The target is nucleoside 2-deoxyribosyltransferase from Candidatus Saccharibacteria.

Target sequence, possibly a single domain: MKILVSASMRHADKFAALQELLEAAGYQATMPQTEERLTKRQYIDEHMSRLQDSNALLLANFDDERGDGYIGASCFFEAGWAFALGKPVYALRPIDAKSPFAEDLMAIDCTVINGDMSKIKGGIDE

Starting nanobody, numbered sequentially along the chain: EVQLQASGGGFVQPGGSLRLSCAASGYTLSHFAIGWFRQAPGKEREFVSAISGNREPDTYYADSVKGRFTISRDNSKNTVYLQMNSLRAEDTATYYCAPNVGFTGLDKVEYYPYWGQGTQVTVSS

Modelled complex:
Amino acid sequence: MKILVSASMRHADKFAALQELLEAAGYQATMPQTEERLTKRQYIDEHMSRLQDSNALLLANFDDERGDGYIGASCFFEAGWAFALGKPVYALRPIDAKSPFAEDLMAIDCTVINGDMSKIKGGIDE
Amino acid sequence: EVQLQASGGGFVQPGGSLRLSCAASGYTLSHFAIGWFRQAPGKEREFVSAISGNREPDTYYADSVKGRFTISRDNSKNTVYLQMNSLRAEDTATYYCAPNVGFTGLDKVEYYPYWGQGTQVTVSS
Repeated sequence: MKILVSASMRHADKFAALQELLEAAGYQATMPQTEERLTKRQYIDEHMSRLQDSNALLLANFDDERGDGYIGASCFFEAGWAFALGKPVYALRPIDAKSPFAEDLMAIDCTVINGDMSKIKGGIDE
Repeated sequence: EVQLQASGGGFVQPGGSLRLSCAASGYTLSHFAIGWFRQAPGKEREFVSAISGNREPDTYYADSVKGRFTISRDNSKNTVYLQMNSLRAEDTATYYCAPNVGFTGLDKVEYYPYWGQGTQVTVSS
């Protein structure tokens, strides 16, 4: 089962641990990457291709100075795309009810795993 | 399964010292925040100390151990240590280490769901 991780690069120091947890649970994890030679559009296109090749999206909404379980606009954009592709969306941390994105994420059945990797289930895979 | 092995416990007199070790194979401990917890018979598991996964790590201690216990990490040995000084009878417990998987709440037991075997520390005159 392939999981695409969506996260702010400000949390890059946490990506190795998250990847180790996902892989120990038996998932293939694709972590966010910086591509210095890509335009913003090329980066979006490449990221969407990785999402199409994945079974699920995990929003790695680490707590930080902006708030607990903070979800930025880019991560929310990717959650909308995952929903349109029929792929389940998960969140690492509880989503702050004050977030402008909380209502929409709840409405698309975003599942909060809170560190429990067993809550990530394959899509329609029998 | 991310399970860490705690070791280095033993029998010690009050005022004595012990150093506990926390190790794993196949995992890079410096990537994780690592917590120490302890559990005495008939009691709930309680927070002792934690060290963050940053290169310049932050350290955290329960009030009951501040000034007596020191947490540290040796990345070359992939090991986290808990140096316990000025030990008291109330420090008698099984000590466990585990990785924080919530990436927050370093003193909250709910973010440490993967427990290996603990190591017994007994402080008695």

None of these binders has been made or tested, and their structures and binding effects are all computed.

What does the mutation H31N do in CDR1 of the starting nanobody?

Prediction: The design ranks level with its parent, which stays in place. His31 lies against the target's helical residues Ala16 and Ala17 and forms a hydrogen bond with its Glu20. Asn31 does the same. The ring thus seems dispensable as long as a compact polar group can still reach the glutamate.

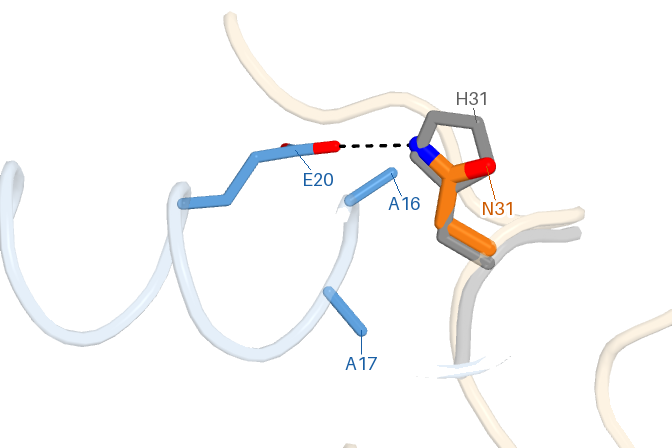
H31N beside target residues Ala16, Ala17 and Glu20, with the old side chain in gray, the new one in orange and the target's residues in blue. Each close-up shows one of several predicted models, with close polar atoms joined by dashes; the text follows the consensus of the predictions, so the two can differ.

How does methionine fare at the same position, in H31M?

Prediction: The modelled interface deteriorates sharply, and His31 is kept. The design has no reliable binding pose, so its contacts are uncertain. Methionine is flexible and nonpolar and cannot donate a hydrogen bond to the target's Glu20, which may account for part of the loss.

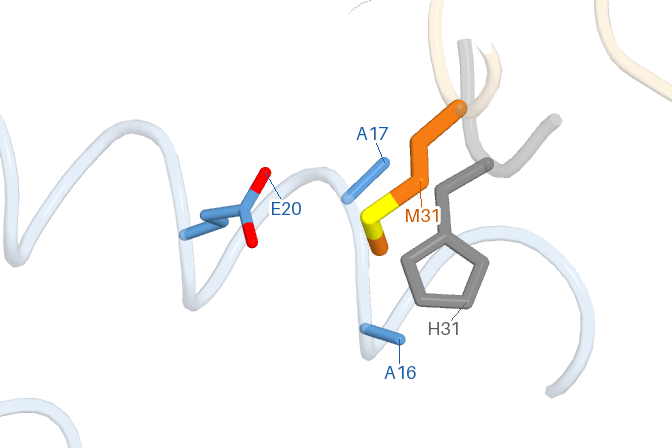
H31M with the target's Ala16, Ala17 and Glu20.

What follows from T104N, in CDR3?

Prediction: The mutation is computed to be unfavorable and is dropped. In the parent, Thr104 hydrogen-bonds to Asp63 and rests against Arg93, both in target loops. With Asn104, the nanobody cannot be placed with confidence. Asparagine can form hydrogen bonds too, so the site may depend on threonine's short, branched shape.

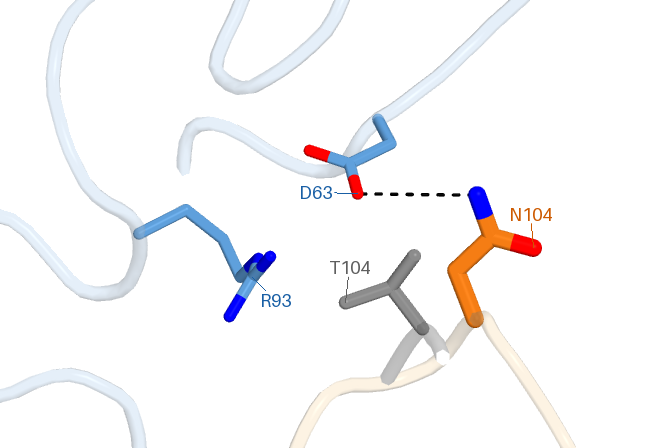
T104N near Asp63 and Arg93 of the target.

What happens when V101A shortens a CDR3 side chain?

Prediction: The modelled interface improves, and this design becomes the parent. Ala101 touches the target's Leu21 and Gly115, just as Val101 does. The gains come elsewhere in the binder: Pro113 now meets the target's Asp116, while Tyr114 leans on Leu21 and hydrogen-bonds to the backbone of Gly115. The smaller side chain plausibly lets the end of CDR3 settle closer to the target.

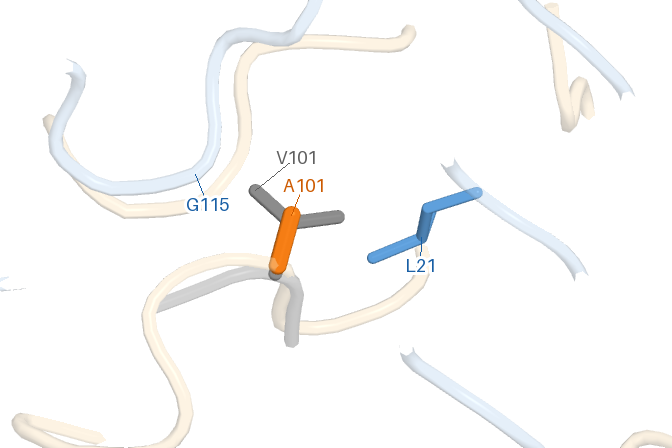
V101A alongside the target's Leu21 and Gly115.

With Ala101 in place, what is the effect of P113N?

Prediction: Predicted affinity decreases, so the parent keeps its proline. Pro113, in CDR3, sits against the target's Asp116, whereas Asn113 only grazes Asn114 and Gly115. The binder's Ala101 also loses touch with the target's Leu21. Proline restricts the backbone, and that stiffness may help hold this part of the loop against the surface.

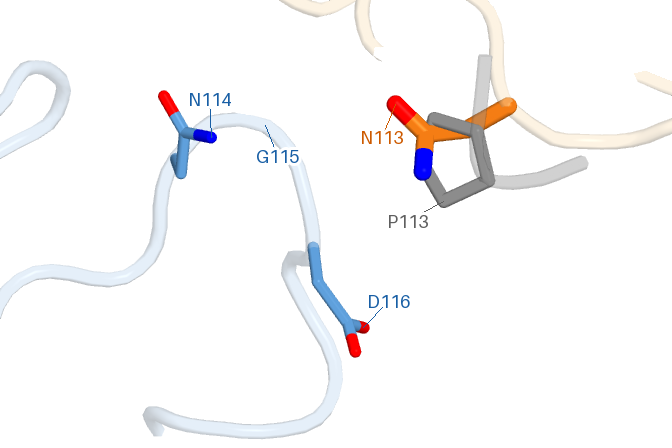
P113N and the target loop residues Asn114, Gly115 and Asp116.

What does Y111S do in CDR3?

Prediction: This design ranks lower and is set aside. Tyr111 both lies against the target's Arg93 and hydrogen-bonds to it, but Ser111 makes no lasting contact, probably because it is too short. Elsewhere, the binder's Pro113 picks up Gly115, Ala101 loses it, and Glu1 and Tyr27 both come away from the target's Ala24.

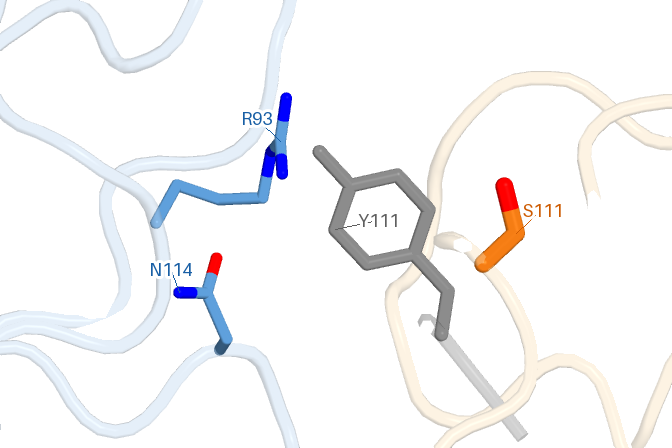
Y111S shown with Arg93 and Asn114 of the target.

And if that tyrosine becomes glutamine, in Y111Q?

Prediction: The predicted effect is neutral, and Tyr111 stays. Gln111 gives up the ring's packing but keeps a hydrogen bond to the target's Arg93. The binder's Tyr114 leaves Leu21, and Glu1 and Tyr27 again lose Ala24, evidently at little net cost. Set beside serine, this suggests that a long, uncharged side chain able to bond with the arginine is enough.

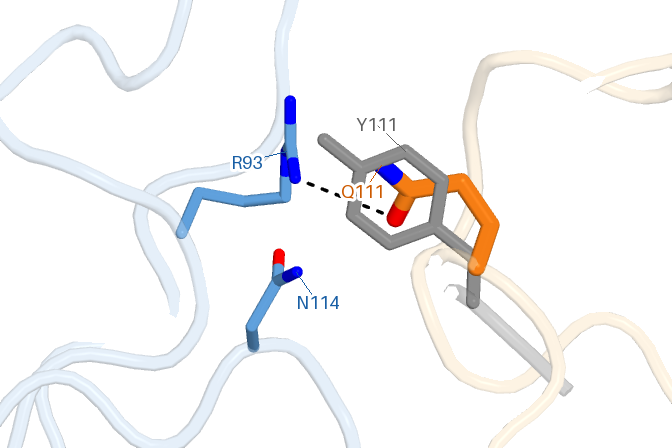
Y111Q next to the target's Arg93 and Asn114.

Back in CDR1, how does H31K compare with the parent?

Prediction: The predicted effect is negative, and the mutation is not retained. Lysine could in principle pair with the target's Glu20, yet Lys31 touches only Ala17, losing histidine's hydrogen bond and its contact with Ala16. The binder's Val2 replaces Tyr27 against Ala24, and Ala101 slips off Leu21. A complementary charge appears to be of little use when the side chain does not meet its partner.

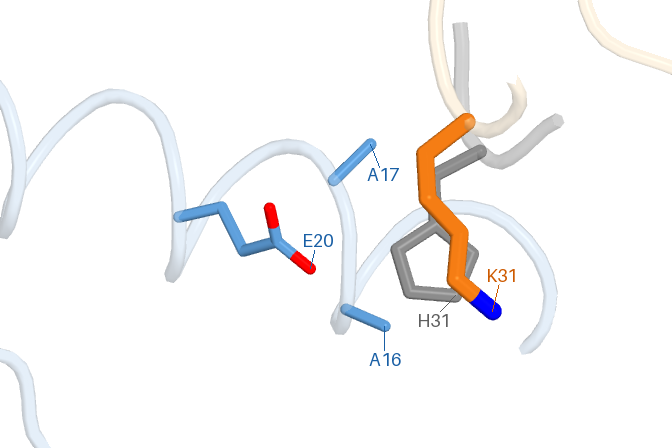
H31K with target residues Ala16, Ala17 and Glu20.

What comes of exchanging an aromatic ring for leucine in CDR3, with F103L?

Prediction: The design ranks far lower and is discarded. Phe103 has the most extensive contacts in the parent, nestling among the target's Lys14, Ala17, Leu18, Leu21, Phe62 and Leu92. The leucine design yields no dependable pose. Leucine is also hydrophobic, but it is smaller and not flat, and it probably cannot fill this largely nonpolar pocket as the ring does.

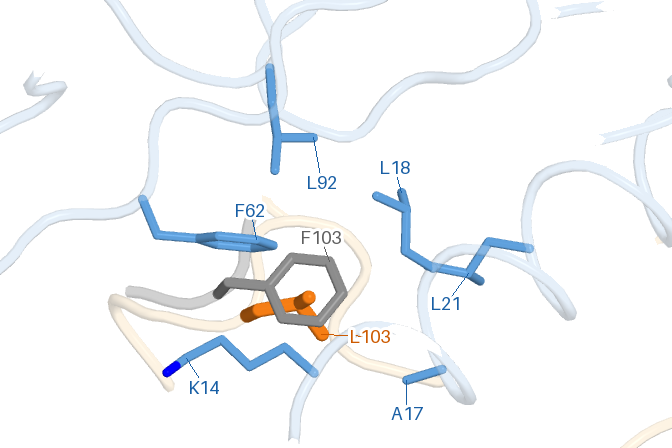
F103L among the target's Lys14, Ala17, Leu18, Leu21, Phe62 and Leu92.

What about a charged side chain there, with F103K?

Prediction: The mutation is computed to be strongly unfavorable, and Phe103 remains. Once more, the binding pose is uncertain. Besides removing the ring, lysine would bring a positive charge among nonpolar side chains and near the target's own Lys14, a likely additional penalty.

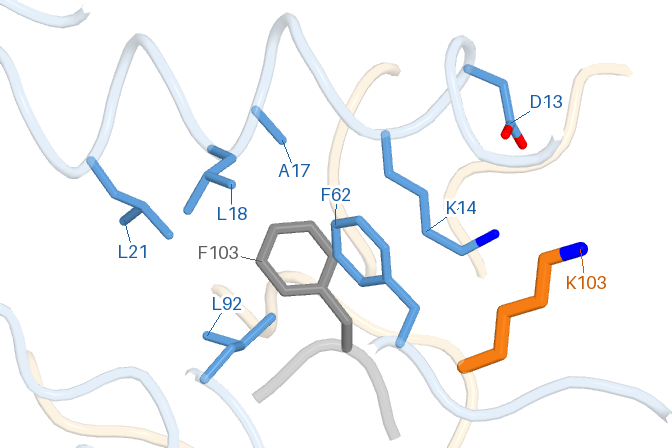
F103K laid onto the parent's pose, with target residues Asp13, Lys14, Ala17, Leu18, Leu21, Phe62 and Leu92.

How does the interface respond to T104Q?

Prediction: It deteriorates markedly in the model, so threonine is retained. Thr104 hydrogen-bonds to the target's Asp63 and nestles against both Asp63 and Arg93. Gln104 hydrogen-bonds to both but packs only against Arg93, and the binder's Ala101 loses Leu21. These contacts do not readily explain so large a drop. Together with asparagine, the result hints that a close fit matters more here than an extra hydrogen bond.

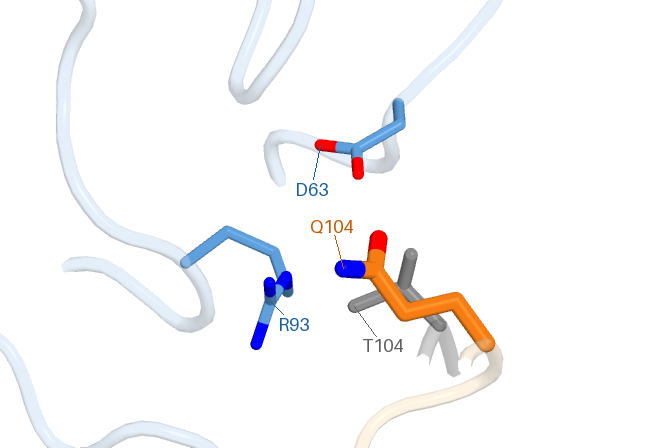
T104Q with the target's Asp63 and Arg93.

Where does F103I, with its branched side chain, stand against the parent?

Prediction: It ranks much lower and goes no further. No trustworthy pose emerges to show what becomes of phenylalanine's pocket contacts. Isoleucine, leucine and lysine all fare badly here, which suggests that the site calls for the size and flat shape of the ring as well as nonpolar character.

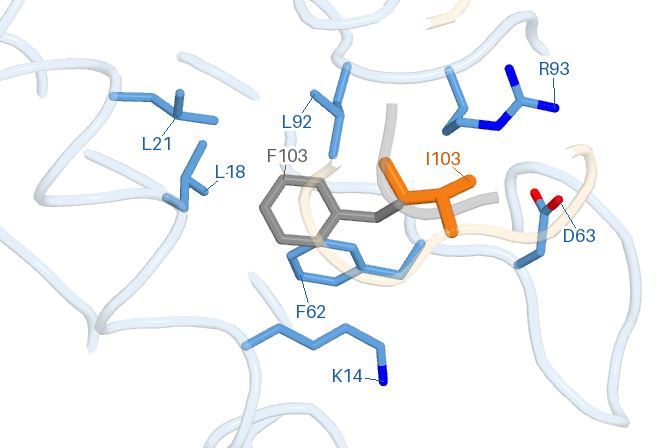
F103I superimposed on the parent's pose, with the target's Lys14, Leu18, Leu21, Phe62, Asp63, Leu92 and Arg93.

What does leucine bring to CDR1 in H31L?

Prediction: Predicted affinity decreases, and His31 carries on. Leu31 rests against the target's Ala16, Ala17 and Glu20 but cannot hydrogen-bond to the glutamate. Of the replacements at this position, only asparagine preserves that bond, and only asparagine matches histidine. The bond therefore seems to be worth more than added nonpolar contact.

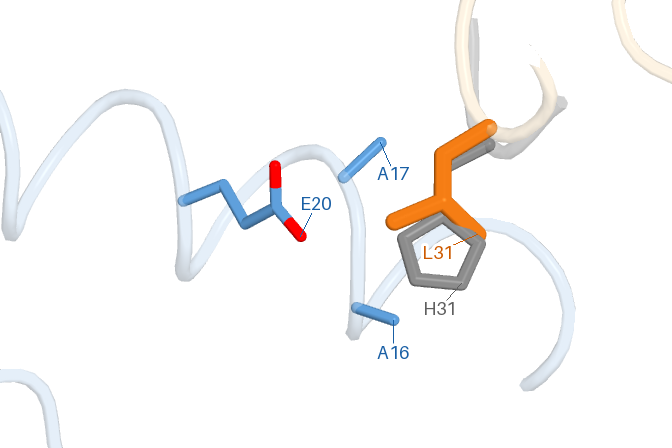
H31L against Ala16, Ala17 and Glu20 of the target.

What happens when Y111D places an acid near the target's Arg93?

Prediction: The predicted effect is strongly negative, and the parent is unchanged. Asp111 does form a salt bridge with Arg93, in place of tyrosine's hydrogen bond and packing. However, the binder's Thr104 loses its hydrogen bond to Asp63, and Glu1 and Tyr27 part from Ala24. The Ala24 losses also occur with glutamine, making the broken Thr104 bond the likelier cause. Reaching the arginine with so short a side chain may pull the loop out of position.

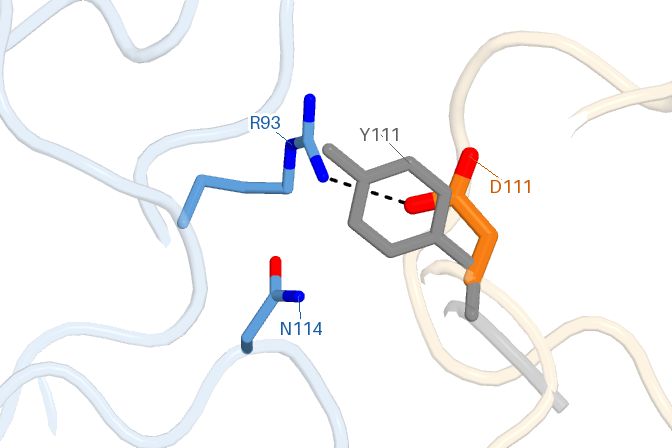
Y111D with target residues Arg93 and Asn114.

What is the result of adding a side chain in CDR3 through G102L?

Prediction: Predicted affinity increases substantially, and the design, now carrying Ala101 and Leu102, becomes the parent. Gly102 merely brushes the target's Arg93, Asn114 and Gly115, while Leu102 sits snugly against Leu92, Arg93 and Asn114. It probably fills space that glycine leaves empty, covering the target's leucine and the nonpolar stem of its arginine. The gain comes even though the binder's Ala101 loses Gly115 and Phe103 loses Leu18 and Leu21.

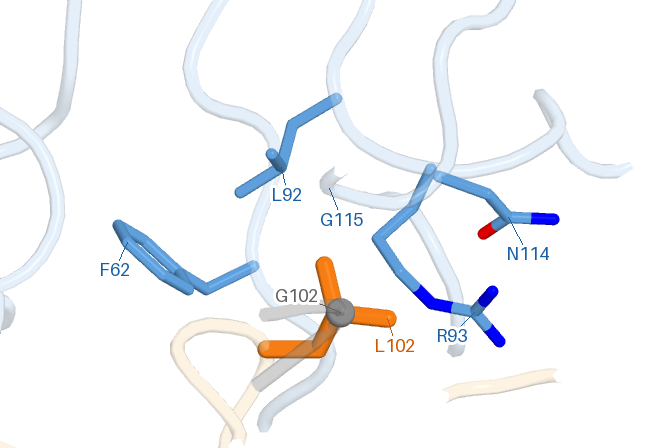
G102L amid the target's Phe62, Leu92, Arg93, Asn114 and Gly115.

On this new parent, how does a larger ring in CDR1 fare, with F32W?

Prediction: The mutation is computed to be highly unfavorable, so Phe32 is kept. Both rings lie against the target's Ala17, Glu20 and Leu21, and Trp32 even adds a hydrogen bond to Glu20. The contacts alone do not account for the outcome, though the bulkier indole may fit poorly against the helix.

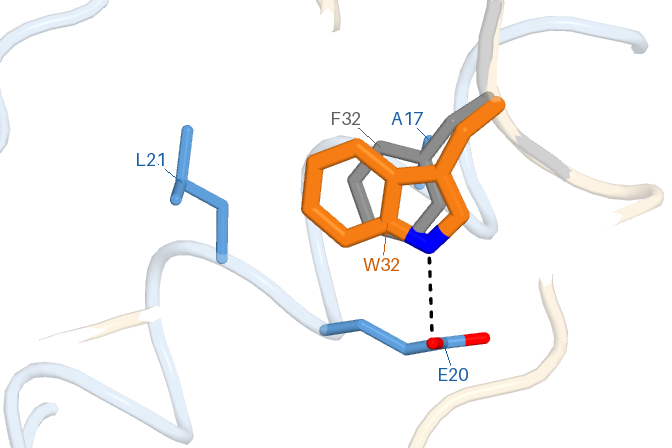
F32W beside the target's Ala17, Glu20 and Leu21.

What does tryptophan do elsewhere in CDR1, in Y27W?

Prediction: The ranking is essentially unchanged, and the parent keeps Tyr27. The tyrosine rests on the target's Glu20 and Ala24, whereas Trp27 rests on Leu21. One patch of contact appears to make up for the other, suggesting that this position has room for different aromatic rings.

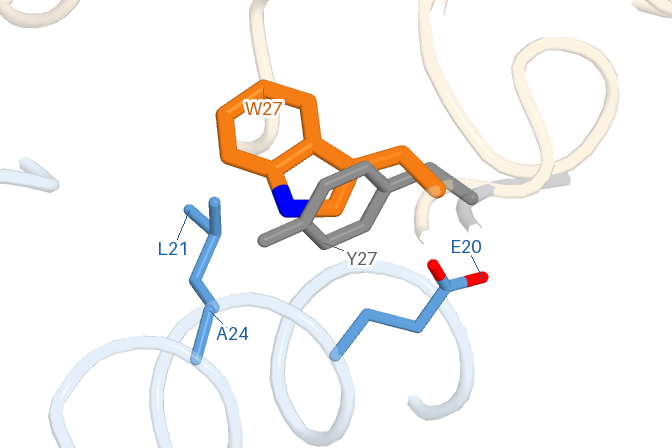
Y27W with Glu20, Leu21 and Ala24 of the target.

Which design is best overall?

The nanobody carrying V101A and G102L ranks far higher than the starting design, and its interface is predicted with confidence.

Final sequence: EVQLQASGGGFVQPGGSLRLSCAASGYTLSHFAIGWFRQAPGKEREFVSAISGNREPDTYYADSVKGRFTISRDNSKNTVYLQMNSLRAEDTATYYCAPNALFTGLDKVEYYPYWGQGTQVTVSS

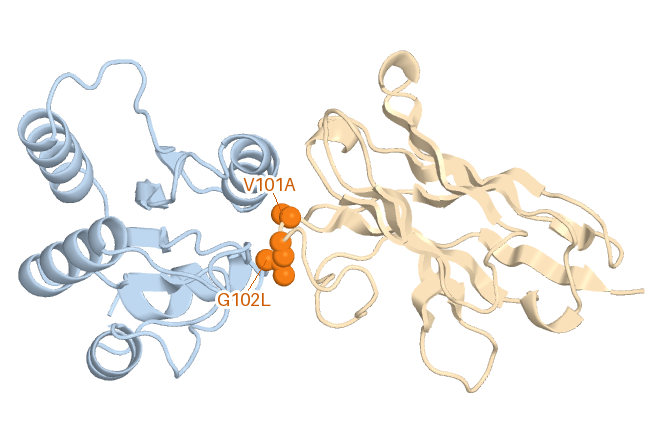
The whole final complex, with the target in pale blue, the binder in pale orange and the side chains that differ from the start as orange spheres.

What does this target want from a binder?

The predictions favor a closely fitted CDR3 with a hydrophobic center. That means a small residue at binder position 101, beside the target's Leu21, and leucine at 102, against Leu92, Arg93 and Asn114. Phenylalanine is preferred at 103, where it touches Lys14 and Ala17 in the final design, although its replacements were all modelled before Leu102 arrived. Around this center, the models favor threonine at 104 for bonding to Asp63, and a long, uncharged side chain such as tyrosine or glutamine at 111 for reaching Arg93. The binder's Pro113 and Tyr114 complete the contact with the target's stretch from Gly115 to Met117.

In CDR1, the predictions favor polar partners for the target's Glu20, namely the backbone of Thr28 and histidine or asparagine at 31. Phenylalanine suits position 32, while 27 accepts tyrosine or tryptophan.

The models argue against removing the ring at 103 or the proline at 113, and against amides at 104, serine or aspartate at 111, tryptophan at 32, and side chains at 31 that fail to bond with Glu20. On this surface, a new hydrogen bond or salt bridge is no guarantee of higher predicted affinity, and both computed gains come from adjusting the size of a nonpolar residue.